# Substitutions in an antibody Fv against a Nocardia carrier domain-containing protein

The starting design is an antibody Fv modelled against an acidic stretch of a carrier domain-containing protein from Nocardia.

Target: MTQSTEIDADIRDAMVDIVAGVLELDAAEISWNGDFREDYDADSLQGIQILAALERRFGIIISPERLPEMVTLASTYALVLEALAEAGGGNGAR

Starting design: VH: EVQLVESGGGLVQPGGSLRLSCAASEFTISEKDMSWVRQAPGKGLEWVSVIKDGGSIYYADSVKGRFTISRDSSKNTLYLQMNSLRAEDTAVYYCARALKGVLLGYWGQGTLVTVSS VL: DIQMTQPPSPLFASVGDRVTITCRASQSIRKSLAWYQQKPGKAPKLLIYKASKLESGVPSRFSGSGSETEFTLTISSLQPDDFATYYCQQYKKVSQTFGQGTKVEIK

This is the structural model for those sequences.
Amino acid sequence: MTQSTEIDADIRDAMVDIVAGVLELDAAEISWNGDFREDYDADSLQGIQILAALERRFGIIISPERLPEMVTLASTYALVLEALAEAGGGNGAR
Amino acid sequence: EVQLVESGGGLVQPGGSLRLSCAASEFTISEKDMSWVRQAPGKGLEWVSVIKDGGSIYYADSVKGRFTISRDSSKNTLYLQMNSLRAEDTAVYYCARALKGVLLGYWGQGTLVTVSS
Amino acid sequence: DIQMTQPPSPLFASVGDRVTITCRASQSIRKSLAWYQQKPGKAPKLLIYKASKLESGVPSRFSGSGSETEFTLTISSLQPDDFATYYCQQYKKVSQTFGQGTKVEIK
Repeated sequence: MTQSTEIDADIRDAMVDIVAGVLELDAAEISWNGDFREDYDADSLQGIQILAALERRFGIIISPERLPEMVTLASTYALVLEALAEAGGGNGAR
Repeated sequence: EVQLVESGGGLVQPGGSLRLSCAASEFTISEKDMSWVRQAPGKGLEWVSVIKDGGSIYYADSVKGRFTISRDSSKNTLYLQMNSLRAEDTAVYYCARALKGVLLGYWGQGTLVTVSS
Repeated sequence: DIQMTQPPSPLFASVGDRVTITCRASQSIRKSLAWYQQKPGKAPKLLIYKASKLESGVPSRFSGSGSETEFTLTISSLQPDDFATYYCQQYKKVSQTFGQGTKVEIK
């Protein structure tokens, strides 16, 4: 049984750059658990822009219905990992 | 209310070592950027180190290679291991937590480190 | 590193004065600038963030302005409780740097 809480540094760094870019922040201003709306004044359009940029950067698909879960870098990272696992599975369904 | 309590300061000779602790309450220490900031007697504030909530660690050039920041989530405690201490490291050391993003909104009371022969 | 410069201390003032403290950054920090108040023997207290946003519980006589490289903290009518040292701080870079402080002393 292996327990890992390590964050993939390459994915983390790419996500930080994307989110900071969309929110018009410097990477240092944004924290992993910072709330996009409450801490950084993100709006709905910026949320959509982040989702699209992540899909493009990682070659993944994230359902727009999952946007409410994109609250922090940490919660968004979980979505990216889920989508990467699905993409690695190669299942084209319906 | 958020509280940060530093401990471990004291008198130490040049070349010695000391470990500072900062016990946190009312939040999970791994969820916020945590910093050490020092203030030499009669002087201004100097940032020392940060461990970001995502795990990245950064040091001021003046302490790089000698100081190590770490945290223990099970004890909800931040640490600063200080090795190869010099007289210019004499200061009150503050533990500080981010309030909004990286902004230092919460500070402990400080612990005095004196490096003297 | 980004250097933060404040005017020489002390700044002498009387109760009721309008006090202005300036802070200059060596390069643009946009609005990632905070102001802290520190009294002897105590930890710094955050007053203002994002150059102009007042932290909760801070009296409205405090205000901040500026962007990029030039920033100002203003106390509209100095009160006895306001004699203290004021630090500006940039948080655009992770290596957060402070100005050297401006002490407001009674005239």

All structures and outcomes here are computed, not measured. Binder residues are labelled VH or VL and numbered sequentially along each chain.

VH D33 hydrogen-bonds to target S31, while VH D53 in CDR-H2 sits against target S31, W32 and N33. VL R30 hydrogen-bonds to the backbone of target E24, and VL K92 rests on target D26. Target E29 forms a hydrogen bond with VL S32 and a salt bridge with VL K50, and VL K53 pairs with target D41.

Each design is made from, and compared with, the best so far, called the reference.

## 1. VH S30L + VL S32R

VH S30 has no stable target contact, while VL S32 hydrogen-bonds to target E29. What is the effect on binding?

Prediction: None. The starting design remains the reference.

VH L30 also makes no lasting contact. VL R32 hydrogen-bonds to the backbone of target D39 and lies against target Y40, which may compensate for the serine's lost bond.

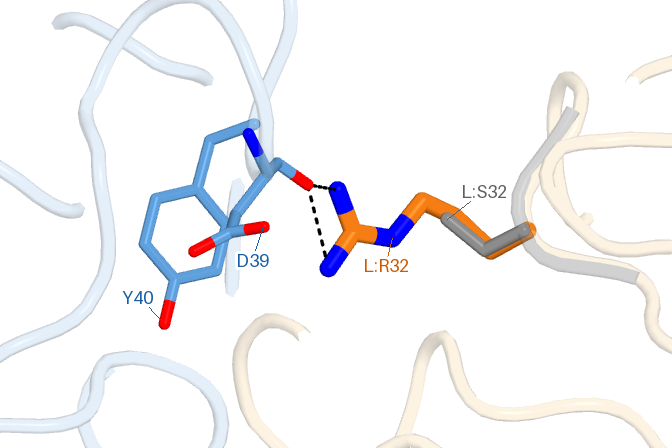
VL S32R near target D39 and Y40, with the old binder overlaid on the new pose (old side chain gray, new orange, target blue). The close-ups each come from a single predicted structure, whose polar contacts are dashed; a bond that most other predictions lack is treated as absent in the text.

## 2. VH G54D + VL S95T

VH G54 grazes target I7, R12 and W32, and VL S95 has no regular partner. Is this pair worth keeping?

Prediction: Yes, modelled binding improves. This becomes the reference.

VH D54 packs against target R12 and W32 and forms a salt bridge with the arginine. Elsewhere, VL R30 gains a salt bridge to target D26. Since VL T95 makes no stable contact, filling the space beside the glycine is the likelier cause, though neither substitution is tested alone.

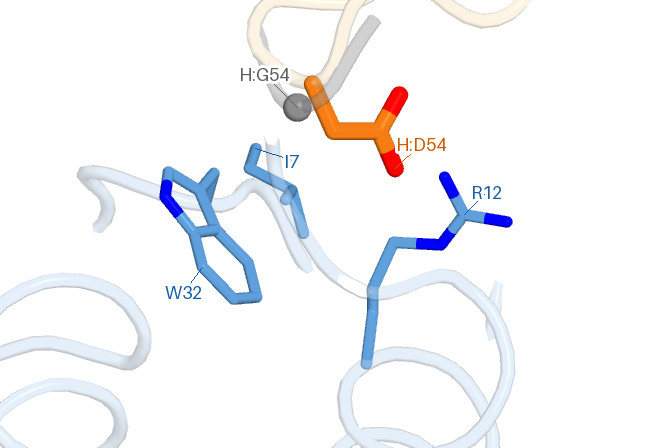
VH G54D with target I7, R12 and W32.

## 3. VH I29V

VH I29, in CDR-H1, has no consistent contact with the target. Is this design a worse binder than the reference?

Prediction: No, it is expected to bind about the same. The reference stands.

Valine likewise stays off the target, so the missing methyl group probably matters little to the interface.

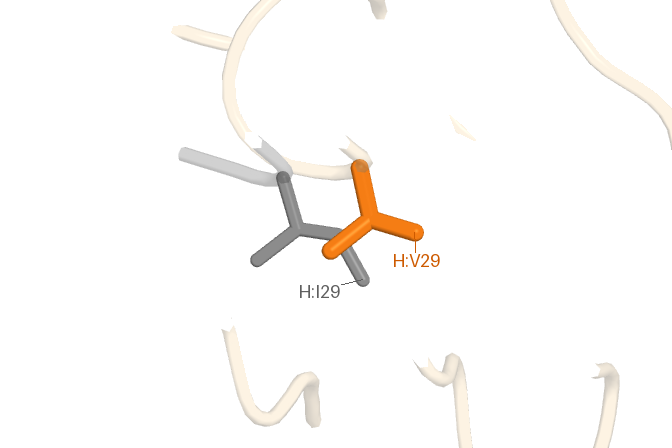
VH I29V, with no target residue near enough to draw.

## 4. VH S30A + VH D53S

VH S30 now brushes target N33. VH D53 lies against target S31 and W32, hydrogen-bonding to the W32 and N33 backbone and the N33 side chain. Would the complex be more or less stable?

Prediction: Less stable in the model. Neither substitution is kept.

VH A30 has no steady contact, and VH S53 only skims the aspartate's partners. Packing on target W32 by VH D54 and on target A28 by VL V94 disappears, as does the VL K50 salt bridge. Losing the aspartate's hydrogen bonds is the likeliest cause, but the alanine may contribute.

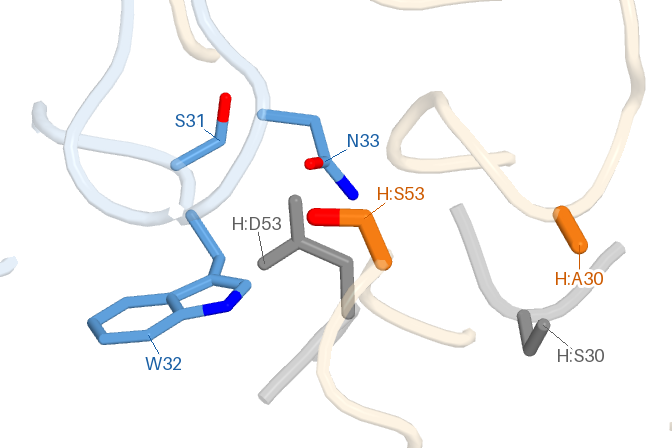
VH S30A + VH D53S with target S31, W32 and N33.

## 5. VH E31D

VH E31 makes only glancing contact with target N33. Can it be shortened without losing binding?

Prediction: Yes, binding is expected to hold steady. With no gain, the reference is unchanged.

Aspartate keeps both the charge and the faint contact, suggesting that little depends on reach here.

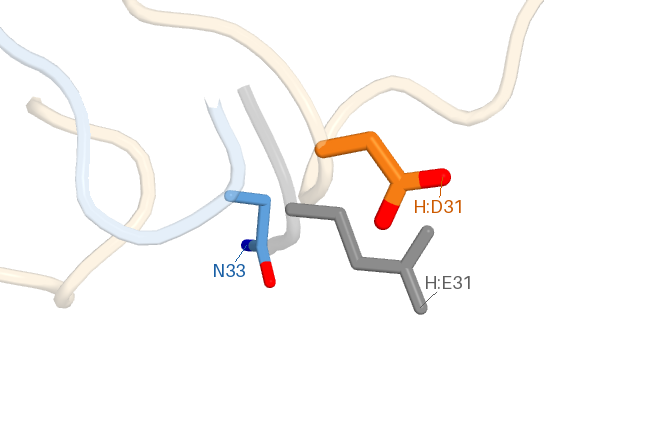
VH E31D beside target N33.

## 6. VH D54W + VL R30L

VH D54 packs against target R12 and W32, with a salt bridge to R12. VL R30 bonds to the target's E24 backbone and pairs with its D26. What is the verdict?

Prediction: Neutral. The pair is not carried forward.

VH W54 spreads across target R12, V16, I30, S31 and W32, and VH K52 gains a hydrogen bond to the target's I30 backbone. VL L30 hardly reaches target D26, while VL K92 and V94 lose their packing. Broader tryptophan contact may offset the lost polar interactions, but the two effects cannot be separated.

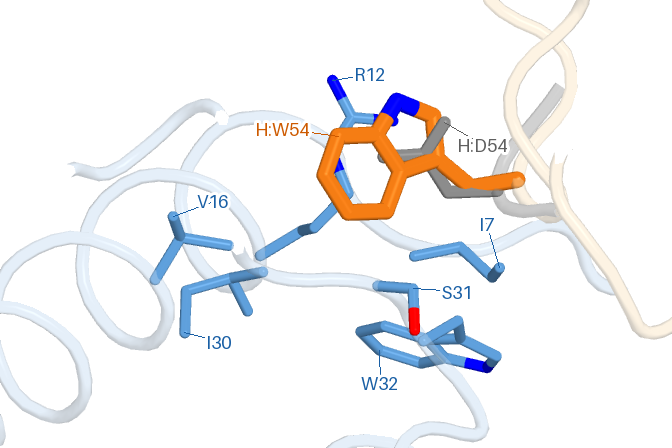
VH D54W with target I7, R12, V16, I30, S31 and W32.

## 7. VL S32E

VL S32, in CDR-L1, hydrogen-bonds to target E29. Which word describes the consequence for binding?

Prediction: Decline. Serine stays.

Glutamate presses against target D26, placing its negative charge near both that residue and target E29. VL K92 also loses its packing and salt bridge with target D26. Repulsion among the carboxylates probably explains the result.

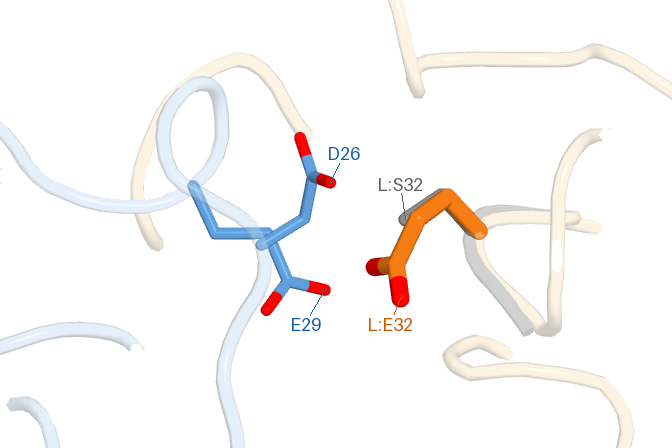
VL S32E near target D26 and E29, with the old binder overlaid on the new pose.

## 8. VH S56Q + VL I29V

Neither VH S56 in CDR-H2 nor VL I29 in CDR-L1 touches the target consistently. Would these substitutions be worth adopting?

Prediction: Yes, computed binding improves. Both enter the reference.

VH Q56 reaches far enough to rest on target R12, and VL V29 lightly touches target D26. The added packing on the arginine is a plausible reason, although the gain belongs to the pair.

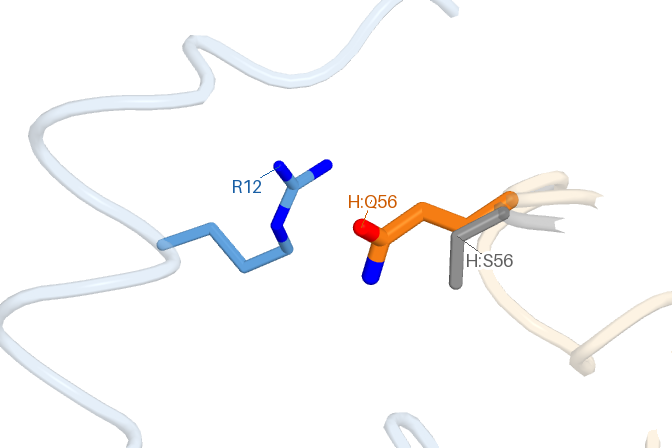
VH S56Q beside target R12.

## 9. VH V102Y

VH V102, in CDR-H3, sits on target A28, and their backbones share a hydrogen bond. Does tyrosine make a worse binder than the reference?

Prediction: Yes, modelled binding is far worse. Valine stays.

Tyrosine lies against target E29 instead. VH K100 and G101 lose their hydrogen bonds to the backbone of target D39 and E29, respectively, and VH D54 loses its salt bridge. The ring seems too bulky for a place where the two backbones approach closely.

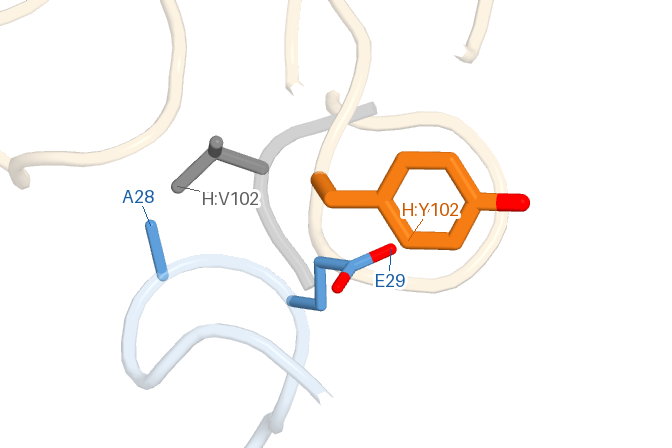
VH V102Y with target A28 and E29.

## 10. VH K52R

VH K52, in CDR-H2, only skims target A28 and I30. Would arginine make the complex more or less stable?

Prediction: More stable in the model. This is the new reference.

VH R52 hydrogen-bonds to the backbone of target I30. The charge is unchanged, so the benefit probably comes from arginine's longer reach and additional hydrogen-bond donors.

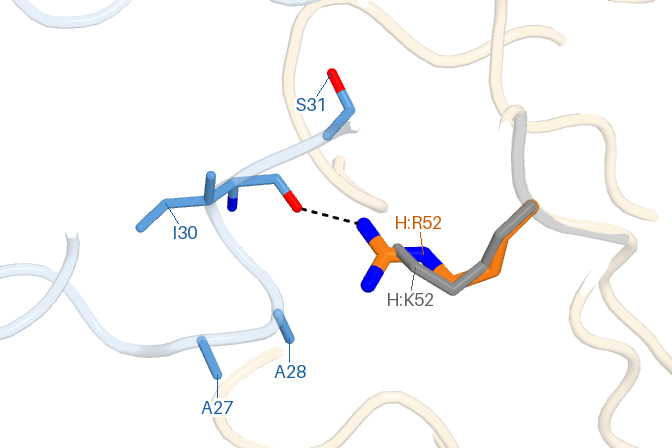
VH K52R with target A27, A28, I30 and S31.

## 11. VH E31L + VL Y91D

VH E31 brushes target N33, and VL Y91 packs against target E29. Can both be replaced without losing binding?

Prediction: No, binding is expected to drop. The reference stands.

VH L31 keeps the faint contact, while VL D91 merely grazes target A28 and E29. VH R52 gains a bond to the target's A27 backbone, but VL S32 loses one to target D26, and VL K50 stops packing against target E29. Exchanging a ring for a carboxylate beside this acidic patch is the likelier cause, though it is not isolated.

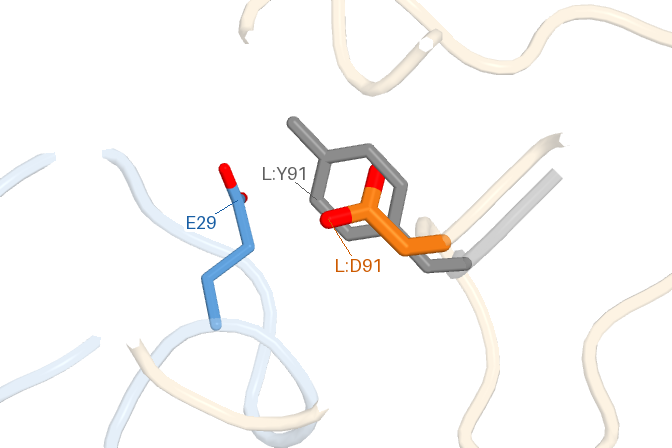
VL Y91D beside target E29.

## 12. VH D53E

VH D53 rests on target S31 and W32 and hydrogen-bonds to target W32 and N33. What is the verdict on a longer acid?

Prediction: Detrimental. Aspartate stays.

Glutamate preserves the hydrogen bonds but loses the packing on target W32, and VH D54 loses its salt bridge to target R12. New hydrogen bonds, from VH Q56 to target R12 and from the VH G101 backbone to target S31, apparently fail to compensate. The extra methylene may disturb how CDR-H2 sits.

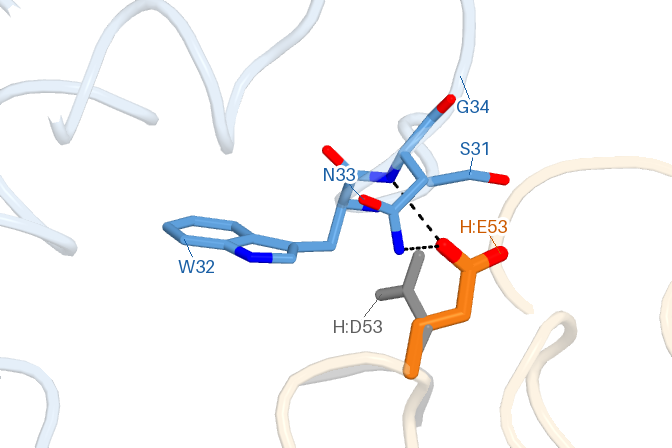
VH D53E with target S31, W32, N33 and G34.

## 13. VH D53V + VH K100N

VH D53 holds its network around target N33, and VH K100 hydrogen-bonds to the backbone of target D39. In brief, what happens to binding?

Prediction: A large decline. Neither substitution is kept.

VH V53 packs against target W32 and VH N100 against target Y40, but neither keeps the old hydrogen bonds. The VH D54 salt bridge also goes, although the VH E31 backbone gains a bond to target N33. Removing polar anchors from two loops at once may explain the size of the decline.

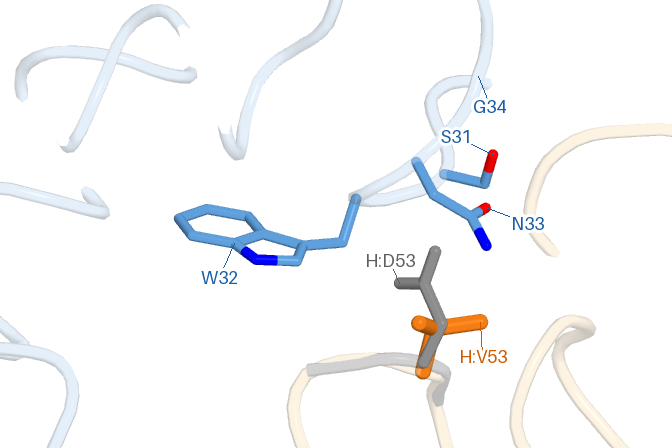
VH D53V with target S31, W32, N33 and G34.

## 14. VH Q56K + VH V102L

VH Q56 rests on target R12, while VH V102 meets target A28 through packing and a backbone hydrogen bond. Is this pair worth keeping?

Prediction: No, computed binding declines. The reference is unchanged.

VH K56 still touches target R12 but brings a like charge close. VH L102 keeps the packing without the hydrogen bond. VH R52 loses its bond to target I30, and VL K50 its packing on target E29. Repulsion, added bulk or both could be responsible.

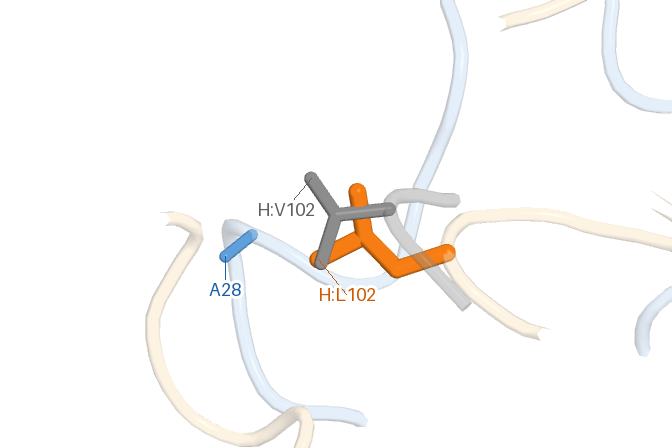
VH V102L beside target A28.

## 15. VH R52T

VH R52 hydrogen-bonds to the backbone of target I30. Is the threonine design a worse binder than the reference?

Prediction: Yes, it is expected to bind far worse. Arginine stays.

Threonine makes no stable target contact, and VH K100 loses its bond to target D39. The short side chain probably cannot span the gap, and losing a positive charge near an acidic surface may add to the cost.

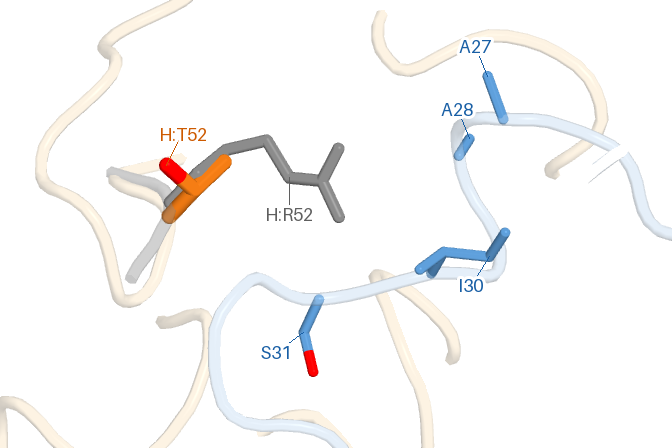
VH R52T with target A27, A28, I30 and S31.

## 16. VH G101Y + VL S32T

VH G101 lies lightly along target A28 through S31, and VL S32 hydrogen-bonds to target D26 and E29. Would the complex be more or less stable?

Prediction: Less stable in the model. Neither substitution is adopted.

VH Y101 contacts target L25, E29 and Y40, but its neighbours VH K100 and V102 let go of target D39 and A28. VL T32 touches target E29 without either hydrogen bond. Either larger side chain may spoil a close fit.

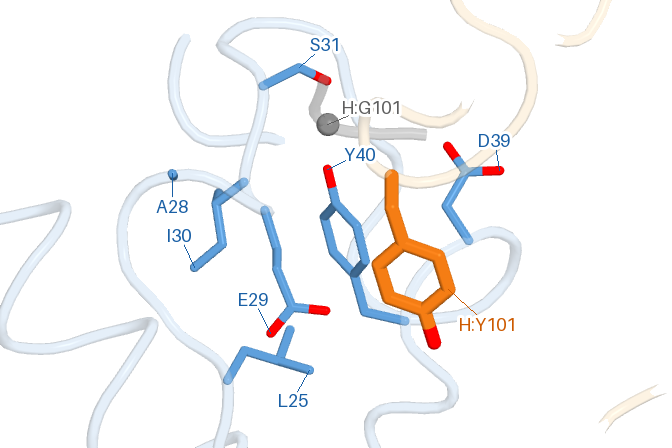
VH G101Y with target L25, A28, E29, I30, S31, D39 and Y40.

## The final design and what the target favors

The best overall is design 10, carrying VH K52R + VH G54D + VH S56Q + VL I29V + VL S95T. It is predicted to bind far better than the start, with a confidently modelled interface.

Final design: VH: EVQLVESGGGLVQPGGSLRLSCAASEFTISEKDMSWVRQAPGKGLEWVSVIRDDGQIYYADSVKGRFTISRDSSKNTLYLQMNSLRAEDTAVYYCARALKGVLLGYWGQGTLVTVSS VL: DIQMTQPPSPLFASVGDRVTITCRASQSVRKSLAWYQQKPGKAPKLLIYKASKLESGVPSRFSGSGSETEFTLTISSLQPDDFATYYCQQYKKVTQTFGQGTKVEIK

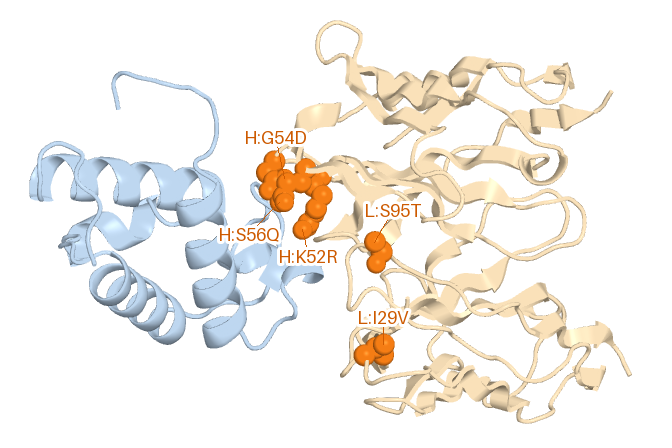
The final complex, with the target pale blue, the binder pale orange and side chains that differ from the start as orange spheres.

In CDR-H2, the predictions favor arginine at VH 52, reaching the target's I30 backbone, and aspartate at VH 53, fitted against target S31 through N33. Even glutamate does worse there. Aspartate at VH 54 and glutamine at VH 56 engage target R12, though each arrives with a second substitution, and tryptophan may also serve at VH 54.

In CDR-H3, they favor VH K100 bonding to the target's D39 backbone, followed by compact VH G101 and V102, which allow a close approach to target A28.

Around target D26 and E29, they favor positive charges at VL 30, 50 and 92, a small hydrogen-bond donor at VL 32 and tyrosine at VL 91, with VL V94 resting on target A28. Support for VL 50, 92 and 94 comes from modelled contacts alone.

The predictions argue against acids facing target D26 and E29, bulk at VH 102, a short side chain at VH 52 and, less certainly, bulk at VH 101 or a positive charge beside target R12.